Redesigning a minibinder for RhaR

The target is the Pseudomonas HTH-type transcriptional activator RhaR.

Target sequence: MAQLHLTVALAPASEPRKSGIGGLSPQRERRVKQLILERLGESLEVTELAQACSLSRSHFSRAFKCSTGLSPQDWIRTQRIARAKLLIQHTGLSLTQISLECGFCDQAHFCHMFTRSEGINPFAWRCQAMRELKNQRPQPTTF

Starting binder: SEEEEARAFFEKIAEAAEKVEKAYEEGGSPEEAKEEFEEGLKKFSAFFRRHGITDPEDYRRLIRAILRVFRIFMLNQ

Structure prediction before any mutation:
Amino acid sequence: MAQLHLTVALAPASEPRKSGIGGLSPQRERRVKQLILERLGESLEVTELAQACSLSRSHFSRAFKCSTGLSPQDWIRTQRIARAKLLIQHTGLSLTQISLECGFCDQAHFCHMFTRSEGINPFAWRCQAMRELKNQRPQPTTF
Amino acid sequence: SEEEEARAFFEKIAEAAEKVEKAYEEGGSPEEAKEEFEEGLKKFSAFFRRHGITDPEDYRRLIRAILRVFRIFMLNQ
């Protein structure tokens, strides 16, 4: 079994899920994550990410999932939703502006993806976030 | 004026975001810089509820600062 938390030692969960075989090197993983995060508000192609790692698309996708636990597309979507939540909490941007800043193709797609991730639409989520700010002080920023 | 108060506020948030980035790059105290940035965001949220934002350039500064810190946090997790 590749290393995992099922060891009898009950080691801290800080251990990686990947075995280190078939995953991205630490240097490639950091580089590709940096590229994604720098361009998160733009169109991103998995092929471009694979090329940055000198890997085929299929090999990159497997290695990325091994290293991060998510496919490249799922990881990107997760980051875009996390960015959207931050913008909702701390700005007055419209949902249209937030969808653009987060790299979604349009507001409808943004609302769909956000609802799948959070369980409620982003407008309702904003209303809930604003109510919590009115009722509580202080609260750390969550990603 | 409210516009001058808002501008000074955005400048402080942008400065805090720069401190976060420097702390990660230069091996400083990222936790202290993170707390300062989060405190700034909380104060901004309260200010925004009362006044809104009317100057597009100041608003873009805020957005850039937020996205800068977001990128740094995600990259260093």

Every structure and outcome here reflects a prediction model's view of the interface, not a lab measurement.

Binder residue I66 rests against target L86, while R60 has no steady partner. How would R60Y/I66A change the interaction? It is predicted to weaken greatly, so the starting design remains the current lead. The binder can no longer be placed confidently. Lost hydrophobic bulk at 66 is a plausible cause, though R60Y may contribute.

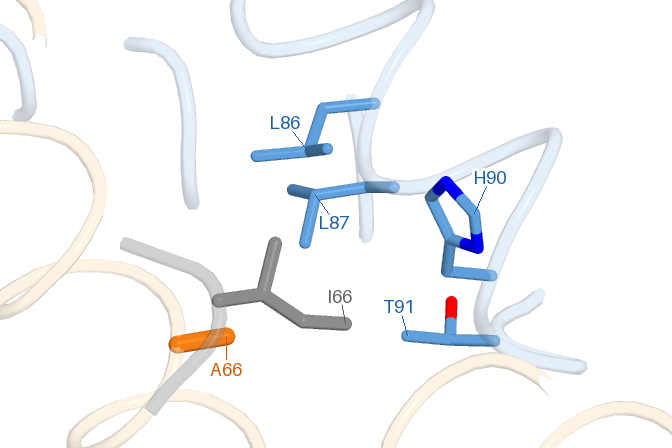
I66A near target L86 and L87, with the old side chain gray, the new one orange and target residues blue. The close-ups each come from a single predicted structure, whose polar contacts are dashed; the text goes by what most predictions agree on, which may be fewer bonds.

Binder L67 touches target R83 and L87, and F70 sits among target L40, Q79, A82, R83 and L86. Is L67K/F70H an upgrade? Yes, a predicted upgrade, and it becomes the current lead. K67 forms a salt bridge with target E101, despite the nearby positive charge of R83, and H70 hydrogen-bonds to target Q79 and R83. This partly polar patch may favor polar partners, though neither swap is tested alone.

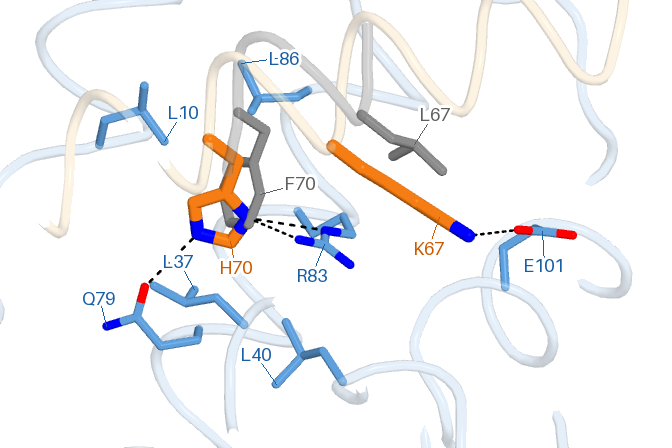
L67K/F70H beside target Q79, R83 and E101.

Binder R71 leans on target L37, and V20 makes no lasting contact. Does V20A/R71A gain or lose affinity? It loses predicted affinity and is dropped. A71 still reaches L37, but the binder shifts and H70 loses that contact. Either swap could be responsible.

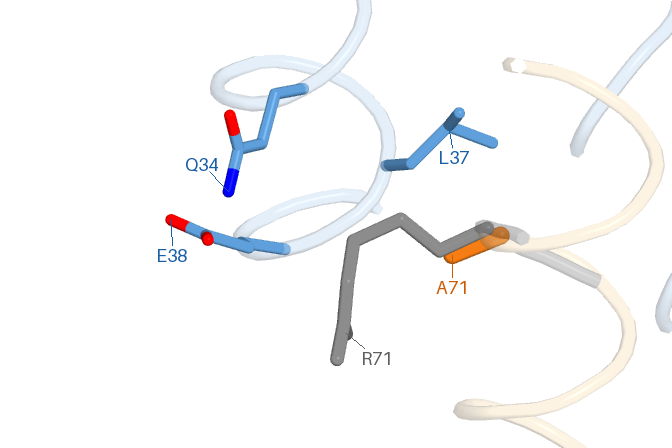
R71A near target Q34, L37 and E38.

Would E15D/G52K/R71A, which changes that same arginine and two binder residues off the interface, strengthen the grip? No, modelled binding stays roughly where it was, and the current lead stands. A71 again touches target L37. The long arginine appears dispensable, casting suspicion on V20A in the previous design.

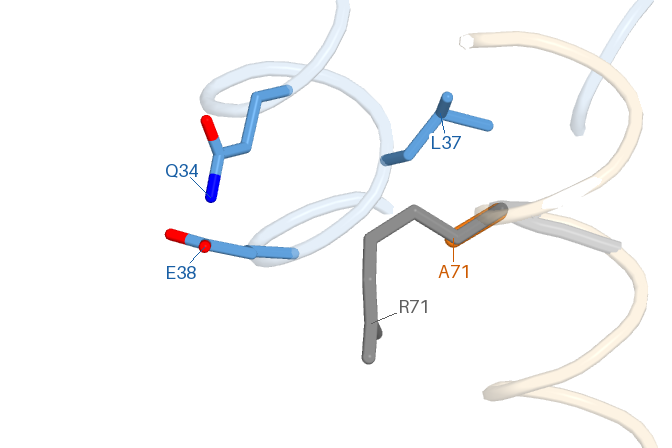
R71A with target L37 and E38.

Binder E38 grazes target Q3 and L6. L75 lies against target R30, K33, Q34 and L37, with a backbone hydrogen bond to R30. What is the predicted effect of E38Y/L75S? None, so neither is kept. Y38 meets target L86 and T142 and hydrogen-bonds to the F143 backbone, while the smaller S75 retains only target K33 and Q34. Gains and losses may cancel.

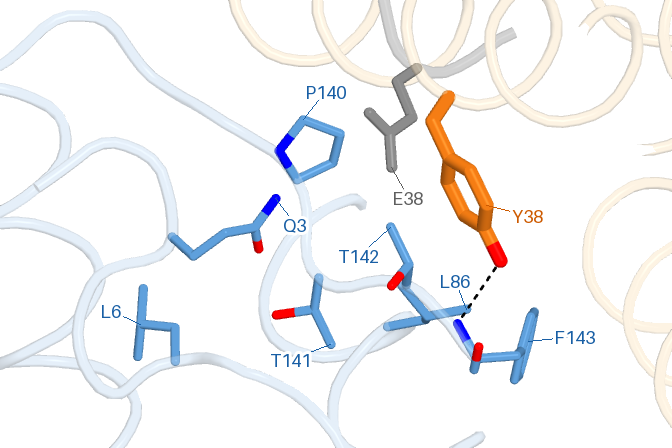
E38Y among target L86, T142 and F143.

Binder Y59 brushes target L93, and K67 pairs with target E101. How would Y59E/K67A change the interaction? It likely wouldn't, by the prediction, and the current lead stays. E59 contacts L93, while A67 gives up both the salt bridge and the possible repulsion from target R83. The lysine may offer little net benefit.

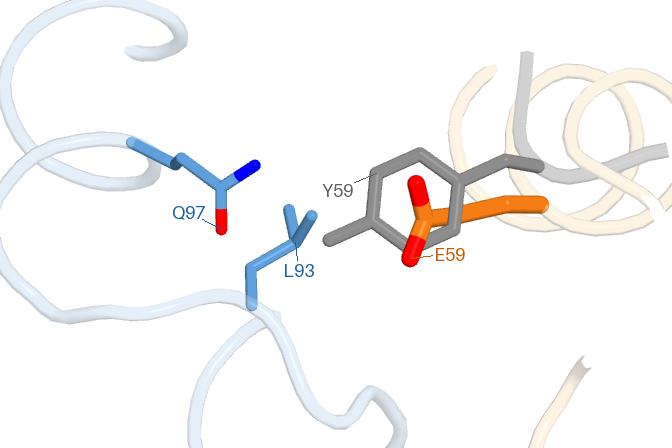
Y59E beside target L93 and Q97.

Binder M74 touches target L10, L37 and Q79, while the binder's F10 has no steady contact. Is F10L/M74V an upgrade? Yes, a computed upgrade, and both swaps carry forward. V74 keeps target L37 and Q79 and trades L10 for W75. A compact, branched side chain may suit this hydrophobic spot, although F10L could also matter.

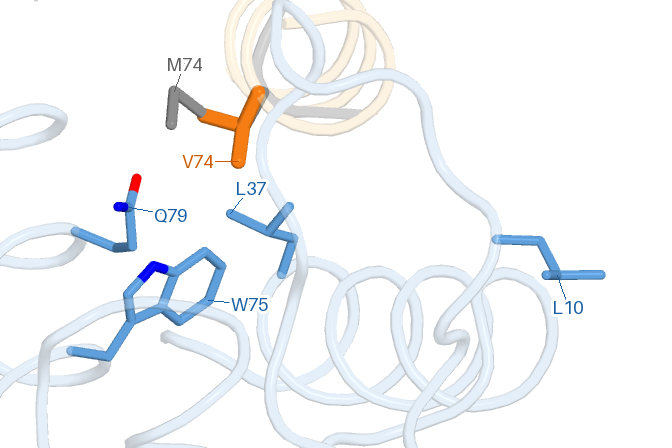
M74V among target L10, L37, W75 and Q79.

On the binder's second helix, K42 touches target Q136, S45 hydrogen-bonds to target H90, and F48 covers target T91 and G92. K12 is off the interface. Does K12R/K42N/S45T/F48D gain or lose affinity? It gains predicted affinity and becomes the current lead. T45 keeps the hydrogen bond, while N42 and D48 only skim the target. Binder H70 regains target L10 and L37 but loses L86. These contacts don't clearly explain the gain.

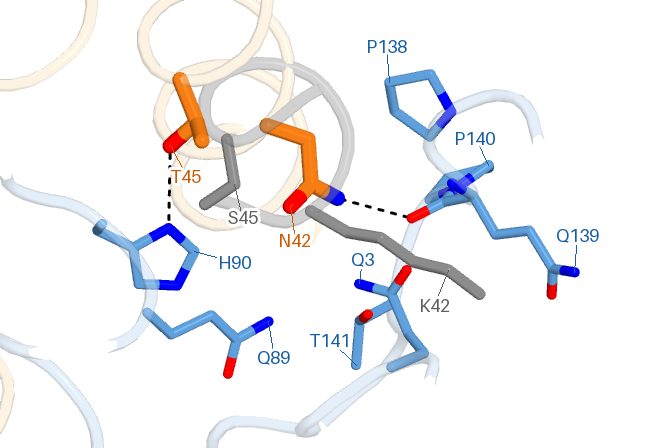
K42N/S45T near target Q3 and H90.

Binder L62 grazes target H90 and T91, I66 meets target L86 and L87, and E35 has no steady partner. Would E35P/L62K/I66M strengthen the grip? No, the modelled grip weakens, and the swaps are dropped. K62 hydrogen-bonds to the H90 backbone and M66 also reaches H90, but the binder shifts. Proline may disturb the second helix, or the longer side chains may crowd the site.

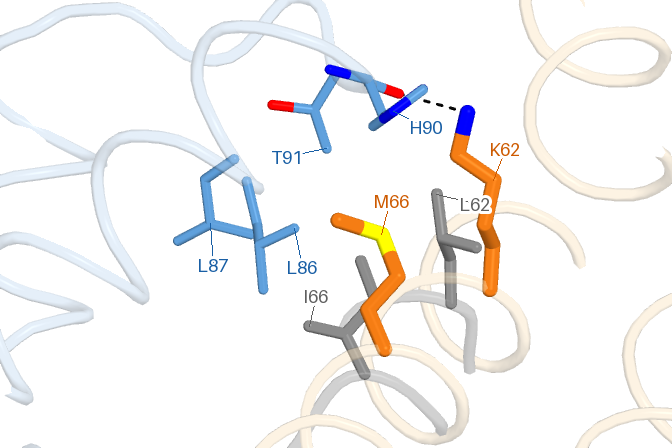
L62K/I66M beside target L86, L87, H90 and T91.

Binder A46 and R50 make no lasting target contact. What does A46R/R50K do to predicted binding? Essentially nothing, so the current lead holds. R46 reaches target L133 and hydrogen-bonds to its backbone, perhaps gaining too little to offset pinning down a flexible side chain.

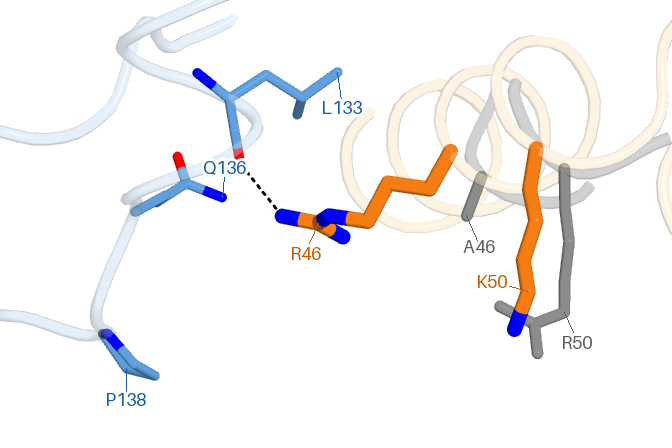
A46R/R50K near target L133 and Q136.

Binder T45 hydrogen-bonds to target H90, and L62 lightly touches target H90 and T91. How would T45K/L62S change the interaction? Little change is expected, and neither swap stays. K45 meets T91 and S62 loses contact. In the shifted pose, binder N42 hydrogen-bonds to H90, possibly compensating.

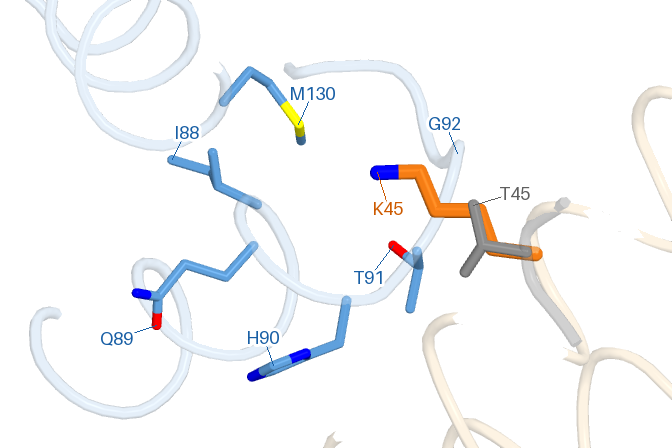
T45K near target H90 and T91, with the old binder laid onto the new pose.

Binder R49 rests on target M130, L62 skims target H90 and T91, and L75 lies along target R30, K33, Q34 and L37. Is R49N/L62K/L75M an upgrade? No, a large predicted downgrade, and it is discarded. M75 preserves the leucine's contacts, but N49 loses the target. K62 again bonds to the H90 backbone, while binder T45 loses its bond to H90. Shortening 49 or adding charge at 62 could be to blame.

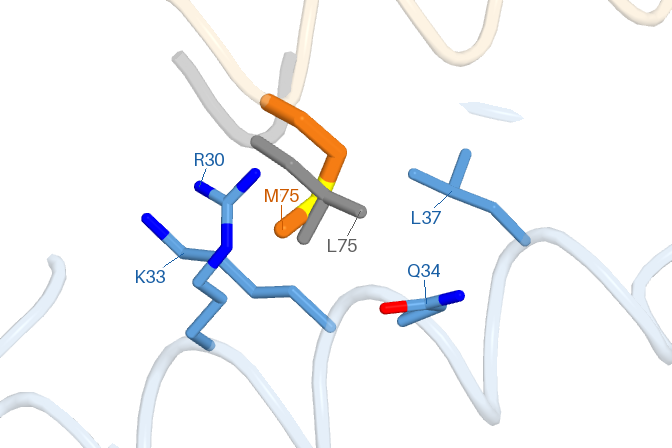
L75M along target R30, K33, Q34 and L37.

Binder V74 nestles against target L37, W75 and Q79, N42 brushes target Q3 and H90, and G28 sits in a loop off the interface. Does G28E/N42K/V74I gain or lose affinity? Neither, as computed, so the current lead stays. I74 keeps the same partners, suggesting room for either branched hydrophobic residue.

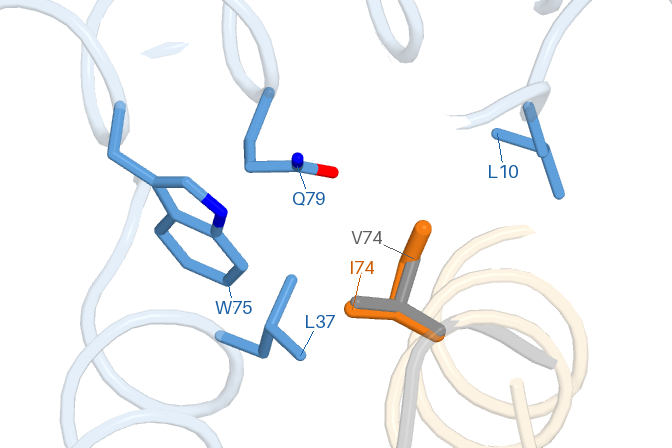
V74I among target L37, W75 and Q79.

Binder Y59 now touches target T91 and hydrogen-bonds to the G92 backbone. F73 contacts target T7 and L10, and P30 has no steady partner. Would P30V/Y59L/F73H strengthen the grip? Yes, predicted binding strengthens, making this the current lead. L59 settles against target L93, H73 only grazes target A9 and L10, and binder Y24 gains a hydrogen bond to target R30. The leucine pairing may help, but its share isn't isolated.

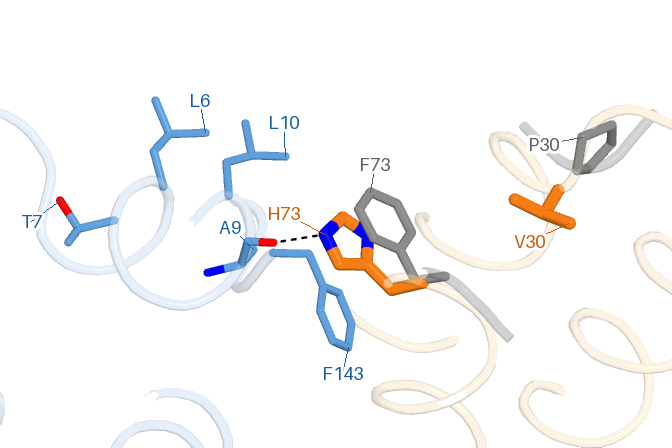
P30V/F73H with target T7, A9 and L10.

Binder Y24 hydrogen-bonds to target R30, R49 lies across target M130 and L133, and R71 touches target L37. What word sums up Y24I/R49K/R71A? Decline, predicted to be steep, so the swaps are dropped. I24 cannot make the hydrogen bond, and K49 hardly reaches its partners. Since R71A was tolerated earlier, these two are the likelier causes.

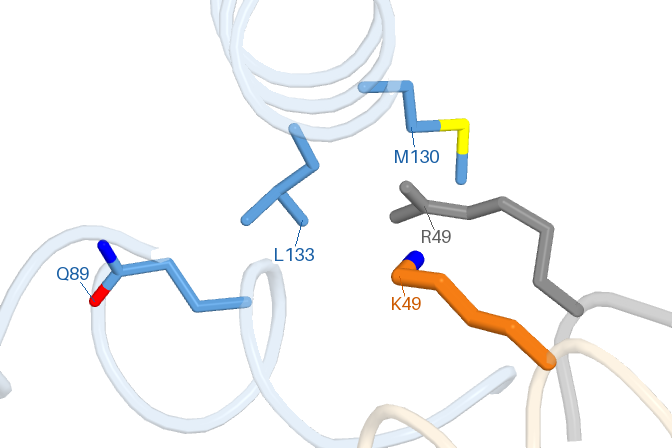
R49K near target M130 and L133.

Binder G40 and A46 lack steady contacts, while R71 still meets target L37. How would G40A/A46R/R71A change the interaction? The prediction is about the same, and the current lead holds. R46 reaches target L133 and A71 keeps L37. Binder Y24 loses its hydrogen bond, suggesting that bond isn't essential.

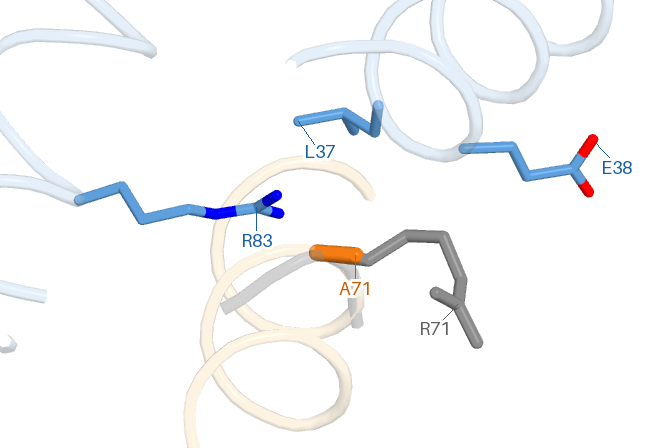
R71A near target L37, E38 and R83.

Binder F37 and V69 both touch target F143, L62 meets target T91, and V74 contacts target L37, W75 and Q79. Is F37I/L62F/V69N/V74A an upgrade? No, a severe predicted downgrade, and it is set aside. No reliable binding position emerges. Disturbing several hydrophobic contacts together probably costs too much, but no single swap can be blamed.

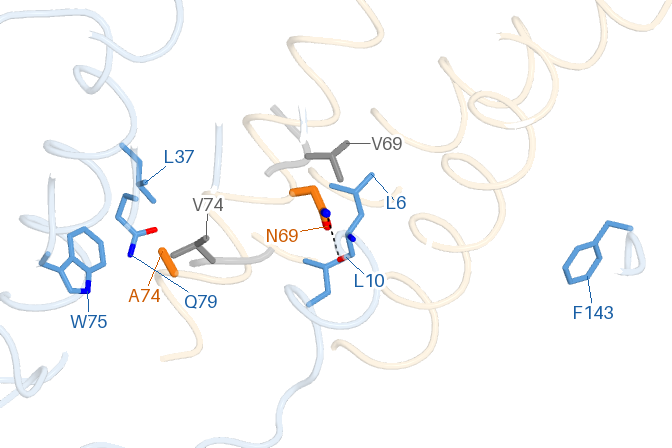
V69N/V74A near target L37, W75, Q79 and F143.

The best design combines L67K/F70H, F10L/M74V, K12R/K42N/S45T/F48D and P30V/Y59L/F73H. It is predicted to bind far better than the start, with a confidently modelled interface.

Final binder: SEEEEARAFLERIAEAAEKVEKAYEEGGSVEEAKEEFEEGLNKFTAFDRRHGITDPEDLRRLIRAIKRVHRIHVLNQ

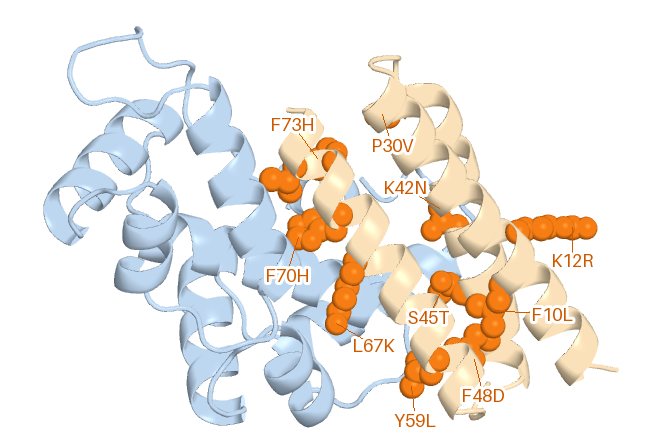
The final complex, with the target pale blue, the binder pale orange and changed side chains as orange spheres.

The predictions favor a binder whose third helix supplies hydrophobic side chains around a polar center. Binder L59 and I63 meet target L93, L62 meets target T91, and I66 covers target L86 and L87. Valine or isoleucine at 74 fits against target L37 and W75. Between them, binder H70 hydrogen-bonds to target R83. The K67 salt bridge appears optional, and positions 71 and 75 can tolerate smaller residues.

On the second helix, the favored designs offer target H90 a hydrogen bond, usually from position 45, and keep arginine at 49 against target M130 and L133. Binder F37 and V69 add nonpolar contact with target F143. Because the swaps came in groups, the warnings are tentative, but the predictions argue against alanine at 66 or 74, lysine at 62, shorter residues at 49 and proline within the second helix.